Fitting an antibody to a charged surface of a YlxR family protein

How does an antibody hold a surface rich in loops, where arginines lie among acidic residues and greasy side chains are scarce? Burying any of those charges costs it its water, and the binder has to offer something in return. That was the problem posed by this YlxR family protein from a Deltaproteobacteria bacterium. Every structure and binding effect here was computed from modelled interfaces, and none was measured.

The target: MSKSLQLRTCLGCGQRAPQPELVRLAAMPDGAIAADWRHRQPGRGGYLHQERSCWERFAARKGPVRSLQRSMSRAERQLLVARLRADSEL

The starting antibody Fv: VH: EVQLQQSGPELVKPGASVKMSCKASGYTFTDYNMHWNKQSHGKSLEWIGYIRPVTGETGYNHKFKGKATLTVDKSSSTAYMDVRTLTSEDSAVYYCGRREDFSFEYWGQGTTLTVSS VL: DVLMTQTPLSLPVSLGDQASISCRSSQTGDPEIIRDYFEWYLQKPGQSPKLLIYKVSNRASGVPDRFSGSGSGTDFTLKISRVEAEDLGVYYCFQSFGNPLTFGGGTKLEIK

Predicted complex (target, then binder):
């Protein structure tokens, strides 16, 4: 019996996509926003396509990220994207 | 060159409060979270909590909730920690530290607090 | 709370020896999650701690390659291939996956 796919809005491009196609972002215990690959962090998540164009769009912004209920500076977004790029190259 | 300059040593009596500071320079203060760590004499480090200067949002180690209060002054690029209802157990060196990419790459020089009757 | 247990508490060495310091996390569950949130610090006498290793095995800027970190599951190791006098001090492991963030109890590397 198949389940309905859960759709999430990409924070980069604004398009909806099935959750398995997206990387989840969550607030970490140290206050950073980071990829939560195992869906271990509680609370609401943000989502991004695993595509550089979506990451670059996200990193160019600042201010509120409603799905995370937090503001993120441009520097925080840029650091997050840099980590995603490093992880994907491995 | 990133620098975290902490306020000088404090000698206080039990029951008082103290407010220590950590002045940041060499970077945009609101871009990174500031953390505080405690090191009692001859013991390991304990994490106290963080503050996000951009919003004032804080997160605390449950052991320090109600004991320590973290604030910032964006205009002076300074983080503060207020420790209340002091006892001898609060005697320690307190460090501020900037976290970046899941590490404490920059630390203040420490503020020594001595609580003596 | 996640307990970080370091062994040994004191590690006497001769200069030029290899040194090995262990850290065990009480965190259970997926070991790959801990990897991104595990660090080593060195505190030399009279100084603030300094970052040595982040994400288990990545050396911080300026850290000599005689330092190496490794780990799997909940067990982590810091190795120094040839101890030099500048390496003496107290080593702390640290995790930032769980609140509260926690340090290990420390391992003092000292001359025999």
């Amino acid at each position: 019996m198949s389940k309905s796919l859960q759709l999430r809005t990409c924070l980069g491009c604004g398009q909806r996509a099935p959750q398995p196609e997206l990387v989840r972002l969550a607030a970490m215990p140290d206050g950073a926003i980071a990829a939560d690959w195992r869906h271990r962090q509680p609370g609401r998540g943000g989502y991004l396509h695993q595509e550089r164009s979506c990451w670059e769009r996200f990193a160019a912004r600042k201010g509120p990220v409603r799905s995370l209920q937090r503001s993120m500076s441009r520097a925080e977004r840029q650091l997050l994207v840099a980590r995603l790029r490093a992880d994907s190259e491995l | 060159e990133v620098q975290l300059q902490q306020s000088g040593p404090e000698l206080v009596k039990p029951g008082a409060s103290v407010k220590m500071s950590c002045k940041a320079s060499g970077y945009t203060f609101t871009d990174y979270n500031m953390h505080w760590n405690k090191q009692s004499h001859g013991k390991s480090l304990e994490w106290i909590g963080y503050i996000r200067p951009v919003t004032g949002e804080t997160g605390y180690n449950h052991k320090f909730k109600g004991k320590a209060t973290l604030t910032v002054d964006k205009s002076s690029s300074t983080a503060y920690m207020d420790v209340r209802t002091l006892t001898s157990e609060d005697s320690a060196v307190y460090y501020c530290g900037r976290r970046e990419d899941f590490s404490f790459e920059y630390w203040g020089q420490g503020t020594t607090l001595t609580v003596s009757s | 709370d996640v307990l970080m247990t370091q062994t040994p508490l004191s590690l006497p060495v001769s200069l030029g020896d290899q040194a090995s310091i262990s850290c065990r996390s009480s965190q259970t569950g997926d070991p790959e999650i801990i990897r991104d949130y595990f660090e080593w610090y060195l505190q030399k006498p009279g100084q603030s701690p300094k970052l040595l290793i982040y994400k288990v095995s990545n050396r911080a800027s300026g850290v000599p390659d005689r330092f190496s970190g490794s780990g799997s599951g909940t067990d982590f190791t810091l190795k120094i291939s040839r101890v030099e006098a500048e390496d003496l001090g107290v080593y702390y492991c640290f995790q930032s996956f769980g609140n509260p963030l926690t340090f290990g109890g420390g391992t003092k590397l000292e001359i025999k």

H: and L: mark the antibody's heavy and light chains, each numbered sequentially, and residues without a prefix belong to the target. Each step edited the best design so far, the parent sequence, and was compared with it.

We begin with L:Tyr37→His/L:Asn99→Thr. The tyrosine grazed the target's Met28, and the asparagine grazed Pro29. Predicted binding worsened sharply. The variant had no reliable pose, and such faint original contacts did not explain the loss.

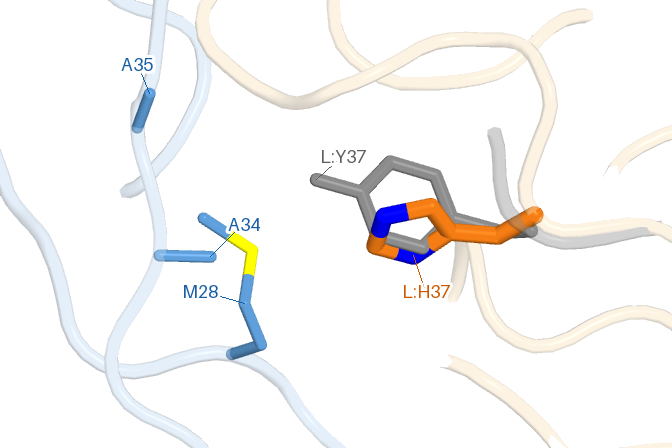
L:Tyr37→His near Met28, Ala34 and Ala35, with the variant laid onto the earlier pose; in close-ups the old side chain is gray, the new one orange and the target's residues blue. Here and below, any dashes link polar atoms that lie close in one sampled model; the discussion ignores those that don't recur across predictions.

The second step took L:Tyr37→His alone, beside Met28. The mutation severely compromised predicted affinity, again leaving the pose uncertain. Histidine was therefore enough to do the damage, and a lightly touching position could matter a great deal.

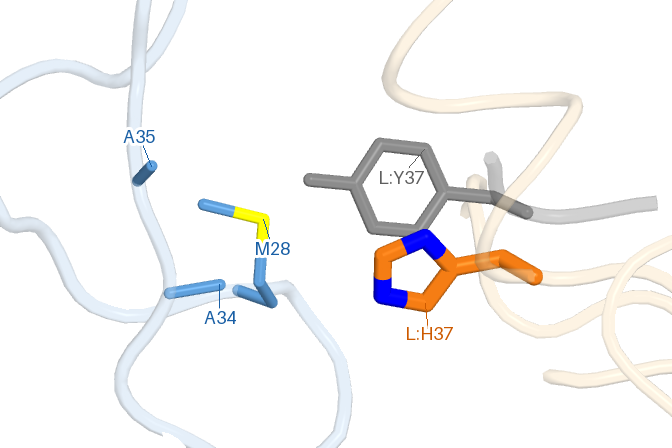
L:Tyr37→His near Met28, Ala34 and Ala35.

Next came H:Arg52→Ala/H:Asp101→Glu/L:Tyr37→Arg. H:Arg52 formed a salt bridge with Glu76 and a hydrogen bond to the Ser71 backbone, but lay near the like charge of Arg70. H:Asp101 paired with Arg83, and L:Tyr37 brushed Met28. Computed affinity fell steeply. No dependable complex emerged, and the blame could not be divided among the edits.

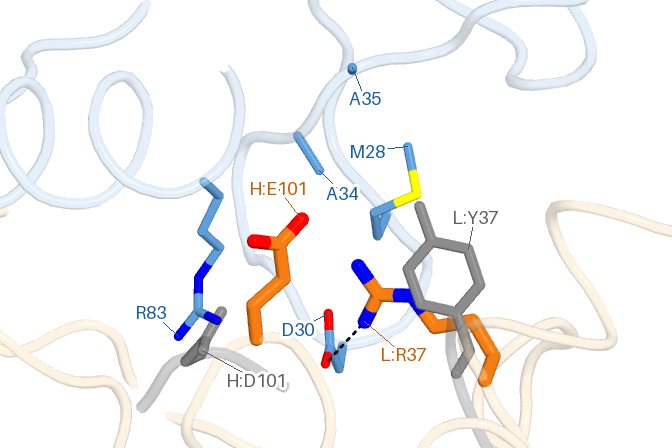
L:Tyr37→Arg and H:Asp101→Glu with Met28, Asp30, Ala34 and Arg83.

H:Asp101→Tyr/L:Ile33→Leu changed the partner of Arg83 and an isoleucine resting against Arg40. The predicted outcome was a large loss of affinity, with no settled pose. Tyrosine cannot supply the lost negative charge, a plausible cause, although the leucine may have contributed.

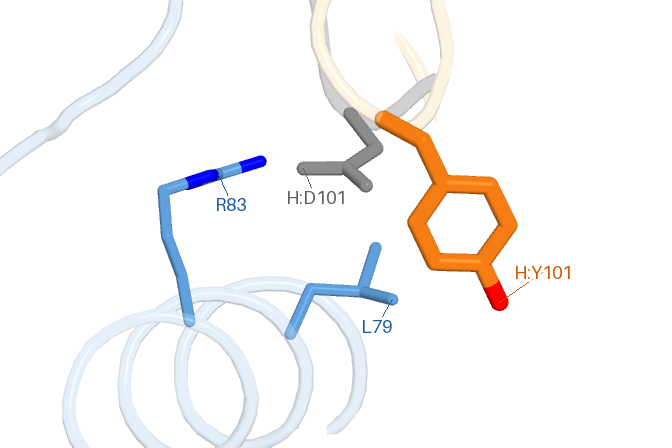
H:Asp101→Tyr near Leu79 and Arg83, with the variant laid onto the earlier pose.

In H:Tyr32→His/H:Arg99→Gly/H:Phe102→Tyr, the old residues respectively skimmed Leu79, formed a salt bridge with Asp30 and leaned on Met28. For this variant, modelled binding deteriorated badly, and its placement was unclear. Glycine removed a countercharge for Asp30 and probably loosened the third heavy-chain loop, but it was not tested alone.

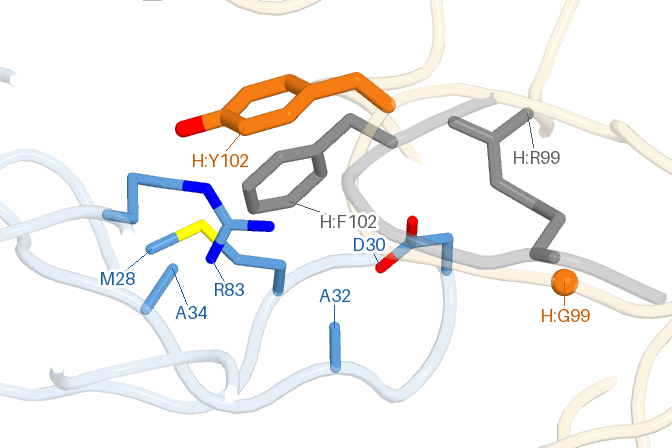
H:Phe102→Tyr and H:Arg99→Gly near Met28, Asp30 and Arg83, with the variant laid onto the earlier pose.

Then H:Arg52→Ala was tried by itself, at the arginine that held Glu76 and Ser71 close to Arg70. This sequence was predicted to bind more loosely, and it had no trustworthy pose. In this parent sequence, the arginine's attractions apparently outweighed its repulsion.

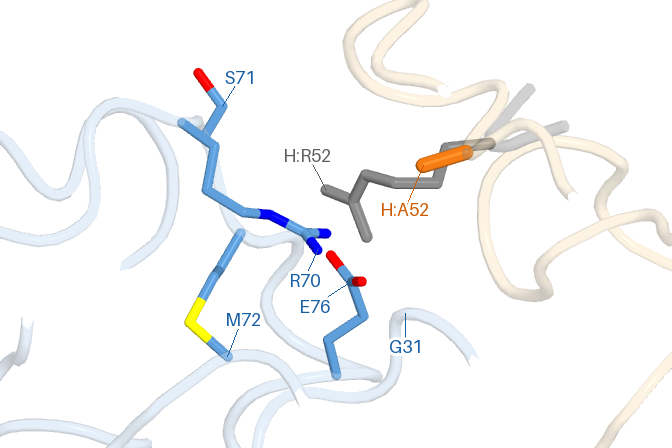
H:Arg52→Ala near Arg70, Ser71 and Glu76.

H:Asp31→Ser/L:Ser96→Arg/L:Gly98→Arg altered residues at the fringe of contact, the first by Ala75 and the others by the Pro29 loop. Predicted binding became much worse, and no convincing arrangement was found. Two bulky cations replacing small residues may have crowded that loop, though the serine edit could not be cleared.

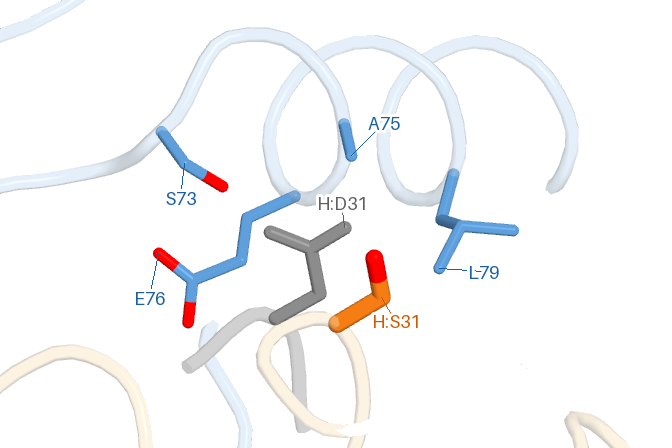
H:Asp31→Ser near Ser73, Ala75, Glu76 and Leu79.

With H:Glu100→Asp/L:Phe97→Trp/L:Asn99→Ser, the glutamate had no lasting target contact, while both light-chain residues grazed Pro29 and the phenylalanine also grazed Gln41. These mutations largely spared predicted affinity. The aspartate stayed out of contact, and tryptophan and serine still only brushed Pro29, so little seemed to have changed. The starting design remained the parent sequence.

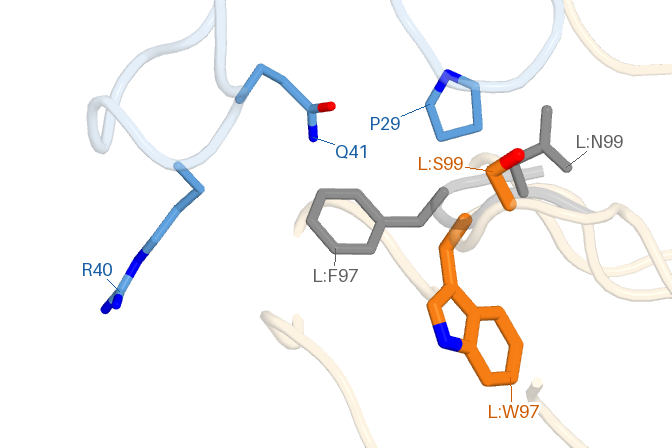
L:Phe97→Trp and L:Asn99→Ser near Pro29, Arg40 and Gln41.

The following step was L:Asp30→Glu/L:Tyr37→Glu, at residues lightly touching Arg40 and Met28. Computed affinity improved, and both edits were carried forward. L:Glu30 made no steady contact and L:Glu37 merely skimmed Met28, while elsewhere H:Asp101 now packed against Arg83. Extra negative charge might suit an arginine-rich target, but the edited residues' contacts did not explain the gain.

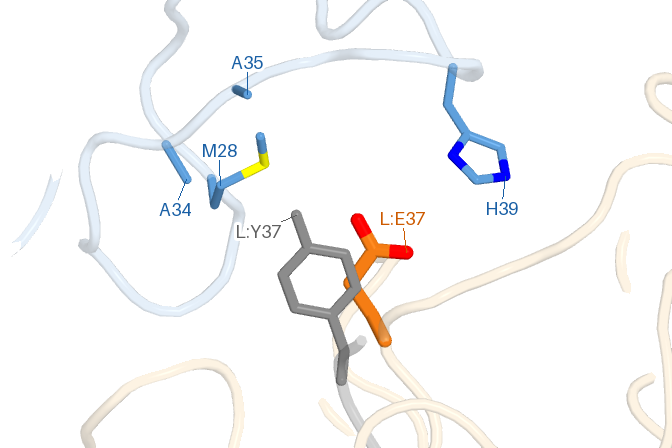
L:Tyr37→Glu near Met28, Ala34, Ala35 and His39.

Now consider H:Thr55→Asp/H:Arg99→Lys/L:Glu37→Arg. The threonine had no regular partner, the arginine paired with Asp30, and the glutamate lay at the edge of Met28. The prediction was a gain of affinity, and this became the parent sequence.

The pose shifted. H:Asp55 packed against Ser71 and hydrogen-bonded to its backbone. H:Lys99 kept the bridge to Asp30, and L:Arg37 joined it there while lying against Met28. H:Phe102 left Met28, but H:Val54 reached Ser71, and new hydrogen bonds linked H:Asp31 to Ser73 and H:Arg52 to the Gly31 backbone. Arginine at L:37 had appeared in an unfavorable combination earlier, so any benefit probably depended on its company.

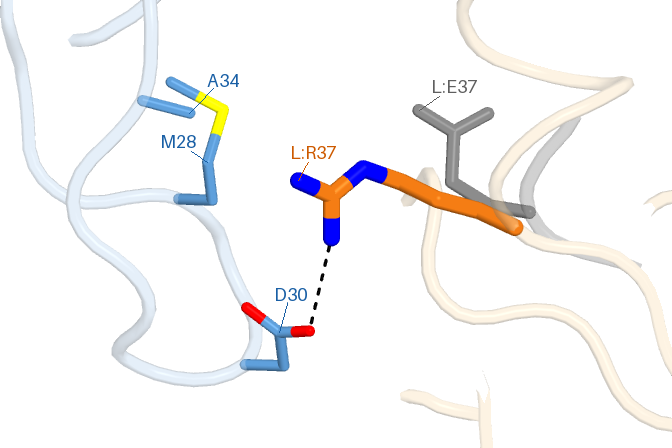
L:Glu37→Arg near Met28, Asp30 and Ala34, with the old binder laid onto the new pose.

H:Asn33→Thr/H:His35→Tyr/L:Arg37→Ala addressed that same region. The asparagine and histidine hydrogen-bonded to the backbones of Gly31 and Asp30, and the arginine engaged Met28 and Asp30. Binding of this variant was predicted to deteriorate. Tyrosine preserved the histidine's contacts, but threonine only brushed Asp30 and Glu76, and alanine made no stable contact. H:Lys99 and H:Asp101 also lost packing, and H:Arg52 its bond to Gly31. The shorter side chains had probably relaxed the grip around Asp30.

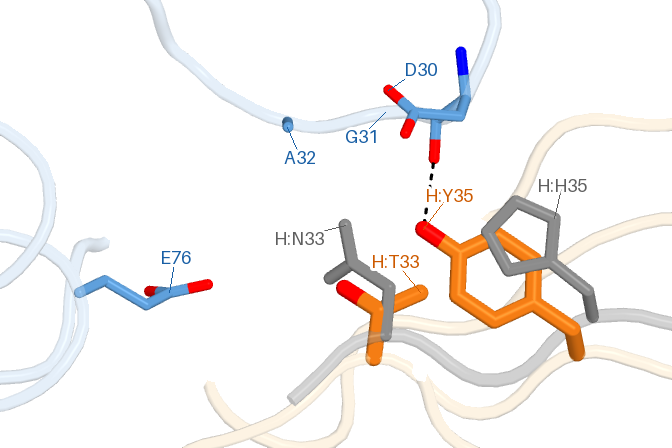
H:His35→Tyr and H:Asn33→Thr near Asp30, Gly31, Ala32 and Glu76.

H:Asp55→Thr restored the original residue where aspartate had been holding Ser71. This sequence was expected to bind far more loosely. Threonine found no steady partner, and the antibody took a different pose. This lone edit showed how much the parent sequence relied on the aspartate, likely because its carboxylate anchored the loop to the target's backbone.

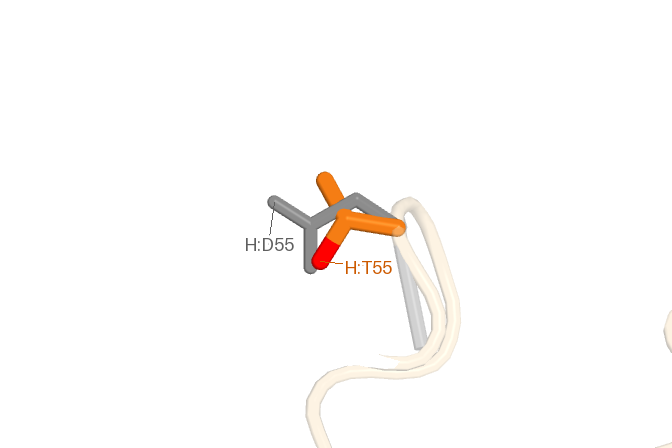
H:Asp55→Thr, with the old binder laid onto the new pose and no target residue close enough to be drawn.

L:Asn99→His returned to the asparagine at the margin of Pro29. Modelled binding worsened greatly, with no credible pose. Since serine had been tolerated in an earlier combination, the ring may have been too bulky, though the contacts could not confirm this.

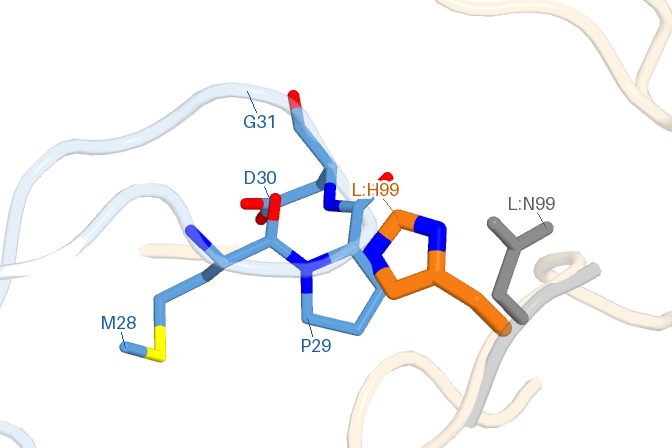
L:Asn99→His near Met28, Pro29, Asp30 and Gly31, with the variant laid onto the earlier pose.

H:Asp101→Glu lengthened an acid that packed against Leu79 and Arg83 and formed a salt bridge with the latter. The mutation boosted predicted affinity and was kept. The bridge survived while the packing dropped away. An extra methylene may have let the charges meet more comfortably in this pose, although the same edit had not rescued the third step's combination.

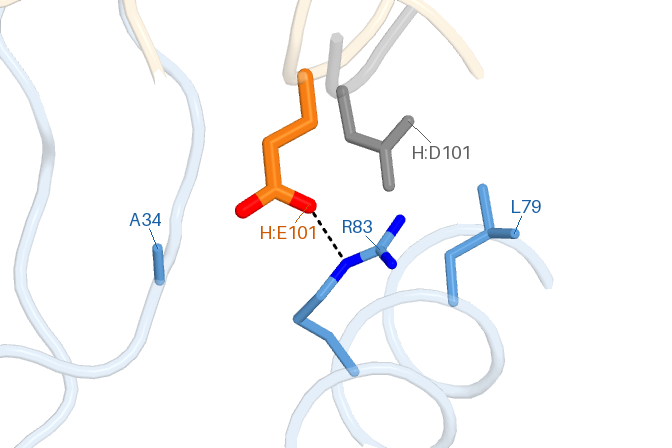
H:Asp101→Glu near Ala34, Leu79 and Arg83.

Next was H:Asn33→Gln/H:Asp55→Tyr/H:Lys99→Asn, replacing the partners of Gly31, Ser71 and Asp30. Computed affinity dropped heavily, and the complex could not be placed with confidence. Losing both the anchoring carboxylate and a countercharge for Asp30 fitted the earlier results, but no edit was isolated.

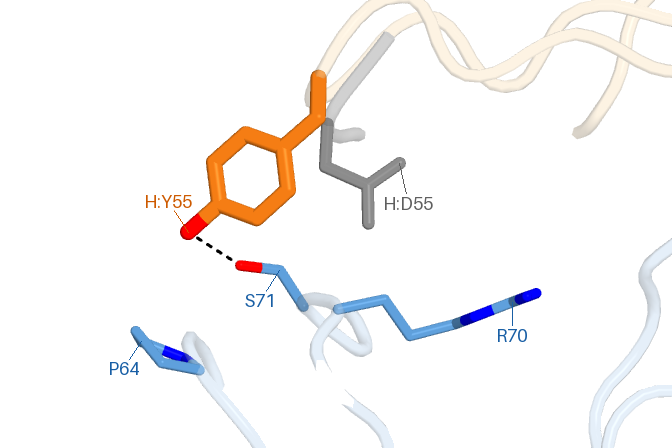
H:Asp55→Tyr near Pro64, Arg70 and Ser71.

Then came H:Arg52→Ala/L:Glu30→Asp/L:Leu101→Ile. H:Arg52 bonded to Gly31, Ser71 and Glu76, still close to Arg70. L:Glu30 by now bridged Arg38 and Arg40, and the leucine covered Pro29 and Asp30. The predicted outcome was a gain of affinity, and all three edits entered the parent sequence.

H:Ala52 only grazed Arg70, but H:Asp55 gained a salt bridge to that arginine, H:Glu57 packed against it, and H:Asn33 bonded to the Asp30 backbone. L:Asp30 kept the Arg40 bridge and packing on Arg38, though it sat near the like charge of Asp36. Isoleucine retained the leucine's contacts. Why might alanine be acceptable now, after hurting the starting design? Perhaps H:Asp55 already secured Ser71, so removing the arginine could free Arg70 to pair with it. The accompanying edits left that an inference.

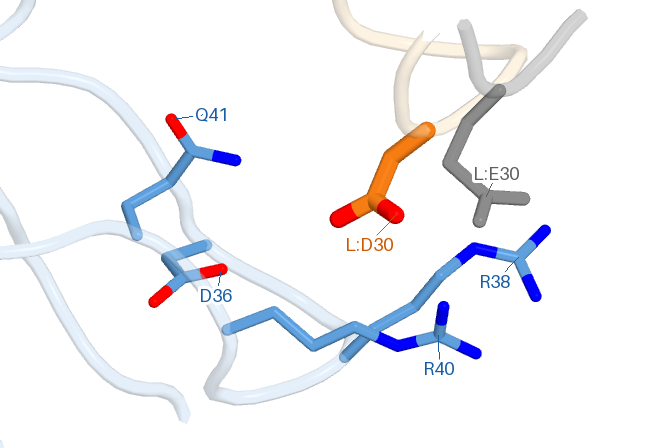
L:Glu30→Asp near the target's Asp36, Arg38, Arg40 and Gln41.

L:Arg37→His changed the residue lying against Met28 and paired with Asp30. For this variant, predicted binding deteriorated sharply. Histidine only brushed Met28 and lost the bridge. L:Pro31 and L:Glu32 stopped packing on Arg38, and although L:Asp30 gained a bridge to Arg38 and escaped Asp36, that did not compensate. Shorter and mostly neutral, histidine probably could not do the arginine's job. It had also been a poor replacement for tyrosine, so charge was unlikely to be the whole story.

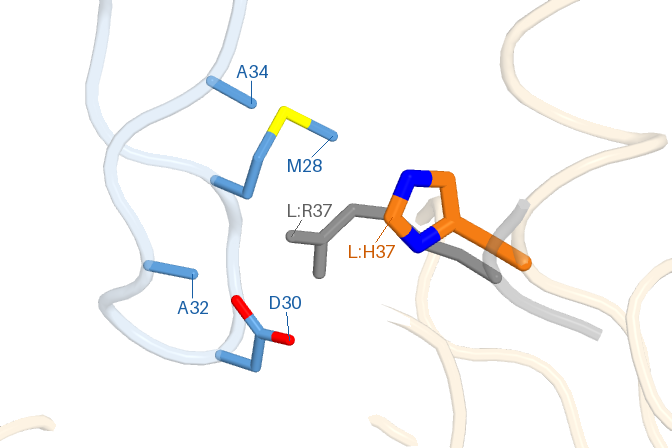
L:Arg37→His near Met28, Asp30, Ala32 and Ala34.

The best design overall was thus the one from the sixteenth step, with a confidently modelled interface and far better predicted binding than the start. Its net edits were H:Arg52→Ala/H:Thr55→Asp/H:Arg99→Lys/H:Asp101→Glu/L:Tyr37→Arg/L:Leu101→Ile. It contained every edit from the unfavorable third step, a reminder of how much context mattered.

Its sequence: VH: EVQLQQSGPELVKPGASVKMSCKASGYTFTDYNMHWNKQSHGKSLEWIGYIAPVDGETGYNHKFKGKATLTVDKSSSTAYMDVRTLTSEDSAVYYCGRKEEFSFEYWGQGTTLTVSS VL: DVLMTQTPLSLPVSLGDQASISCRSSQTGDPEIIRDRFEWYLQKPGQSPKLLIYKVSNRASGVPDRFSGSGSGTDFTLKISRVEAEDLGVYYCFQSFGNPITFGGGTKLEIK

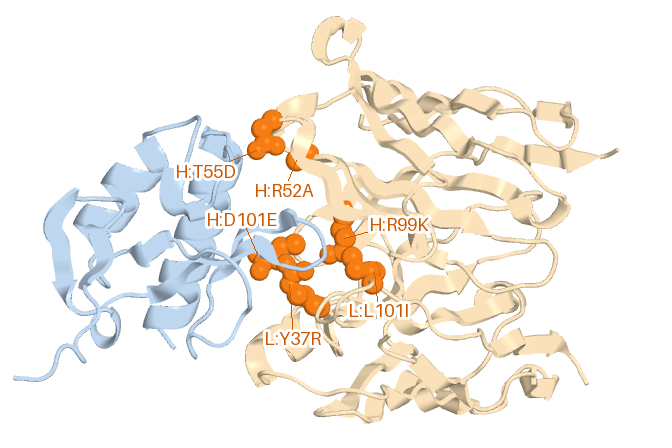
The whole final complex, with the target pale blue, the binder pale orange and the side chains that differ from the start as orange spheres.

So what does this target want? The predictions favored surrounding its Asp30 with long cations at H:99 and L:37, while H:Asn33 and H:His35 bonded to its backbone. Around that center, H:Tyr50, L:Ile33 and L:Ile101 supplied packing along the stretch from Met28 to Gly31. For the target's arginines, the predictions favored acids: aspartate at H:55 for Arg70 and the Ser71 backbone, glutamate at H:101 for Arg83, and L:Asp30 and L:Glu32 for Arg40 and Arg38. The best-supported choices were H:Asp55, H:Glu101 and L:Arg37, each preferred in a single-edit comparison.

The predictions argued against histidine at L:37 or L:99 and threonine at H:55, and, less directly, against removing the charge at H:99 or H:101 or crowding Pro29 with arginines. They favored a small residue at H:52 only in a design that already had aspartate at H:55.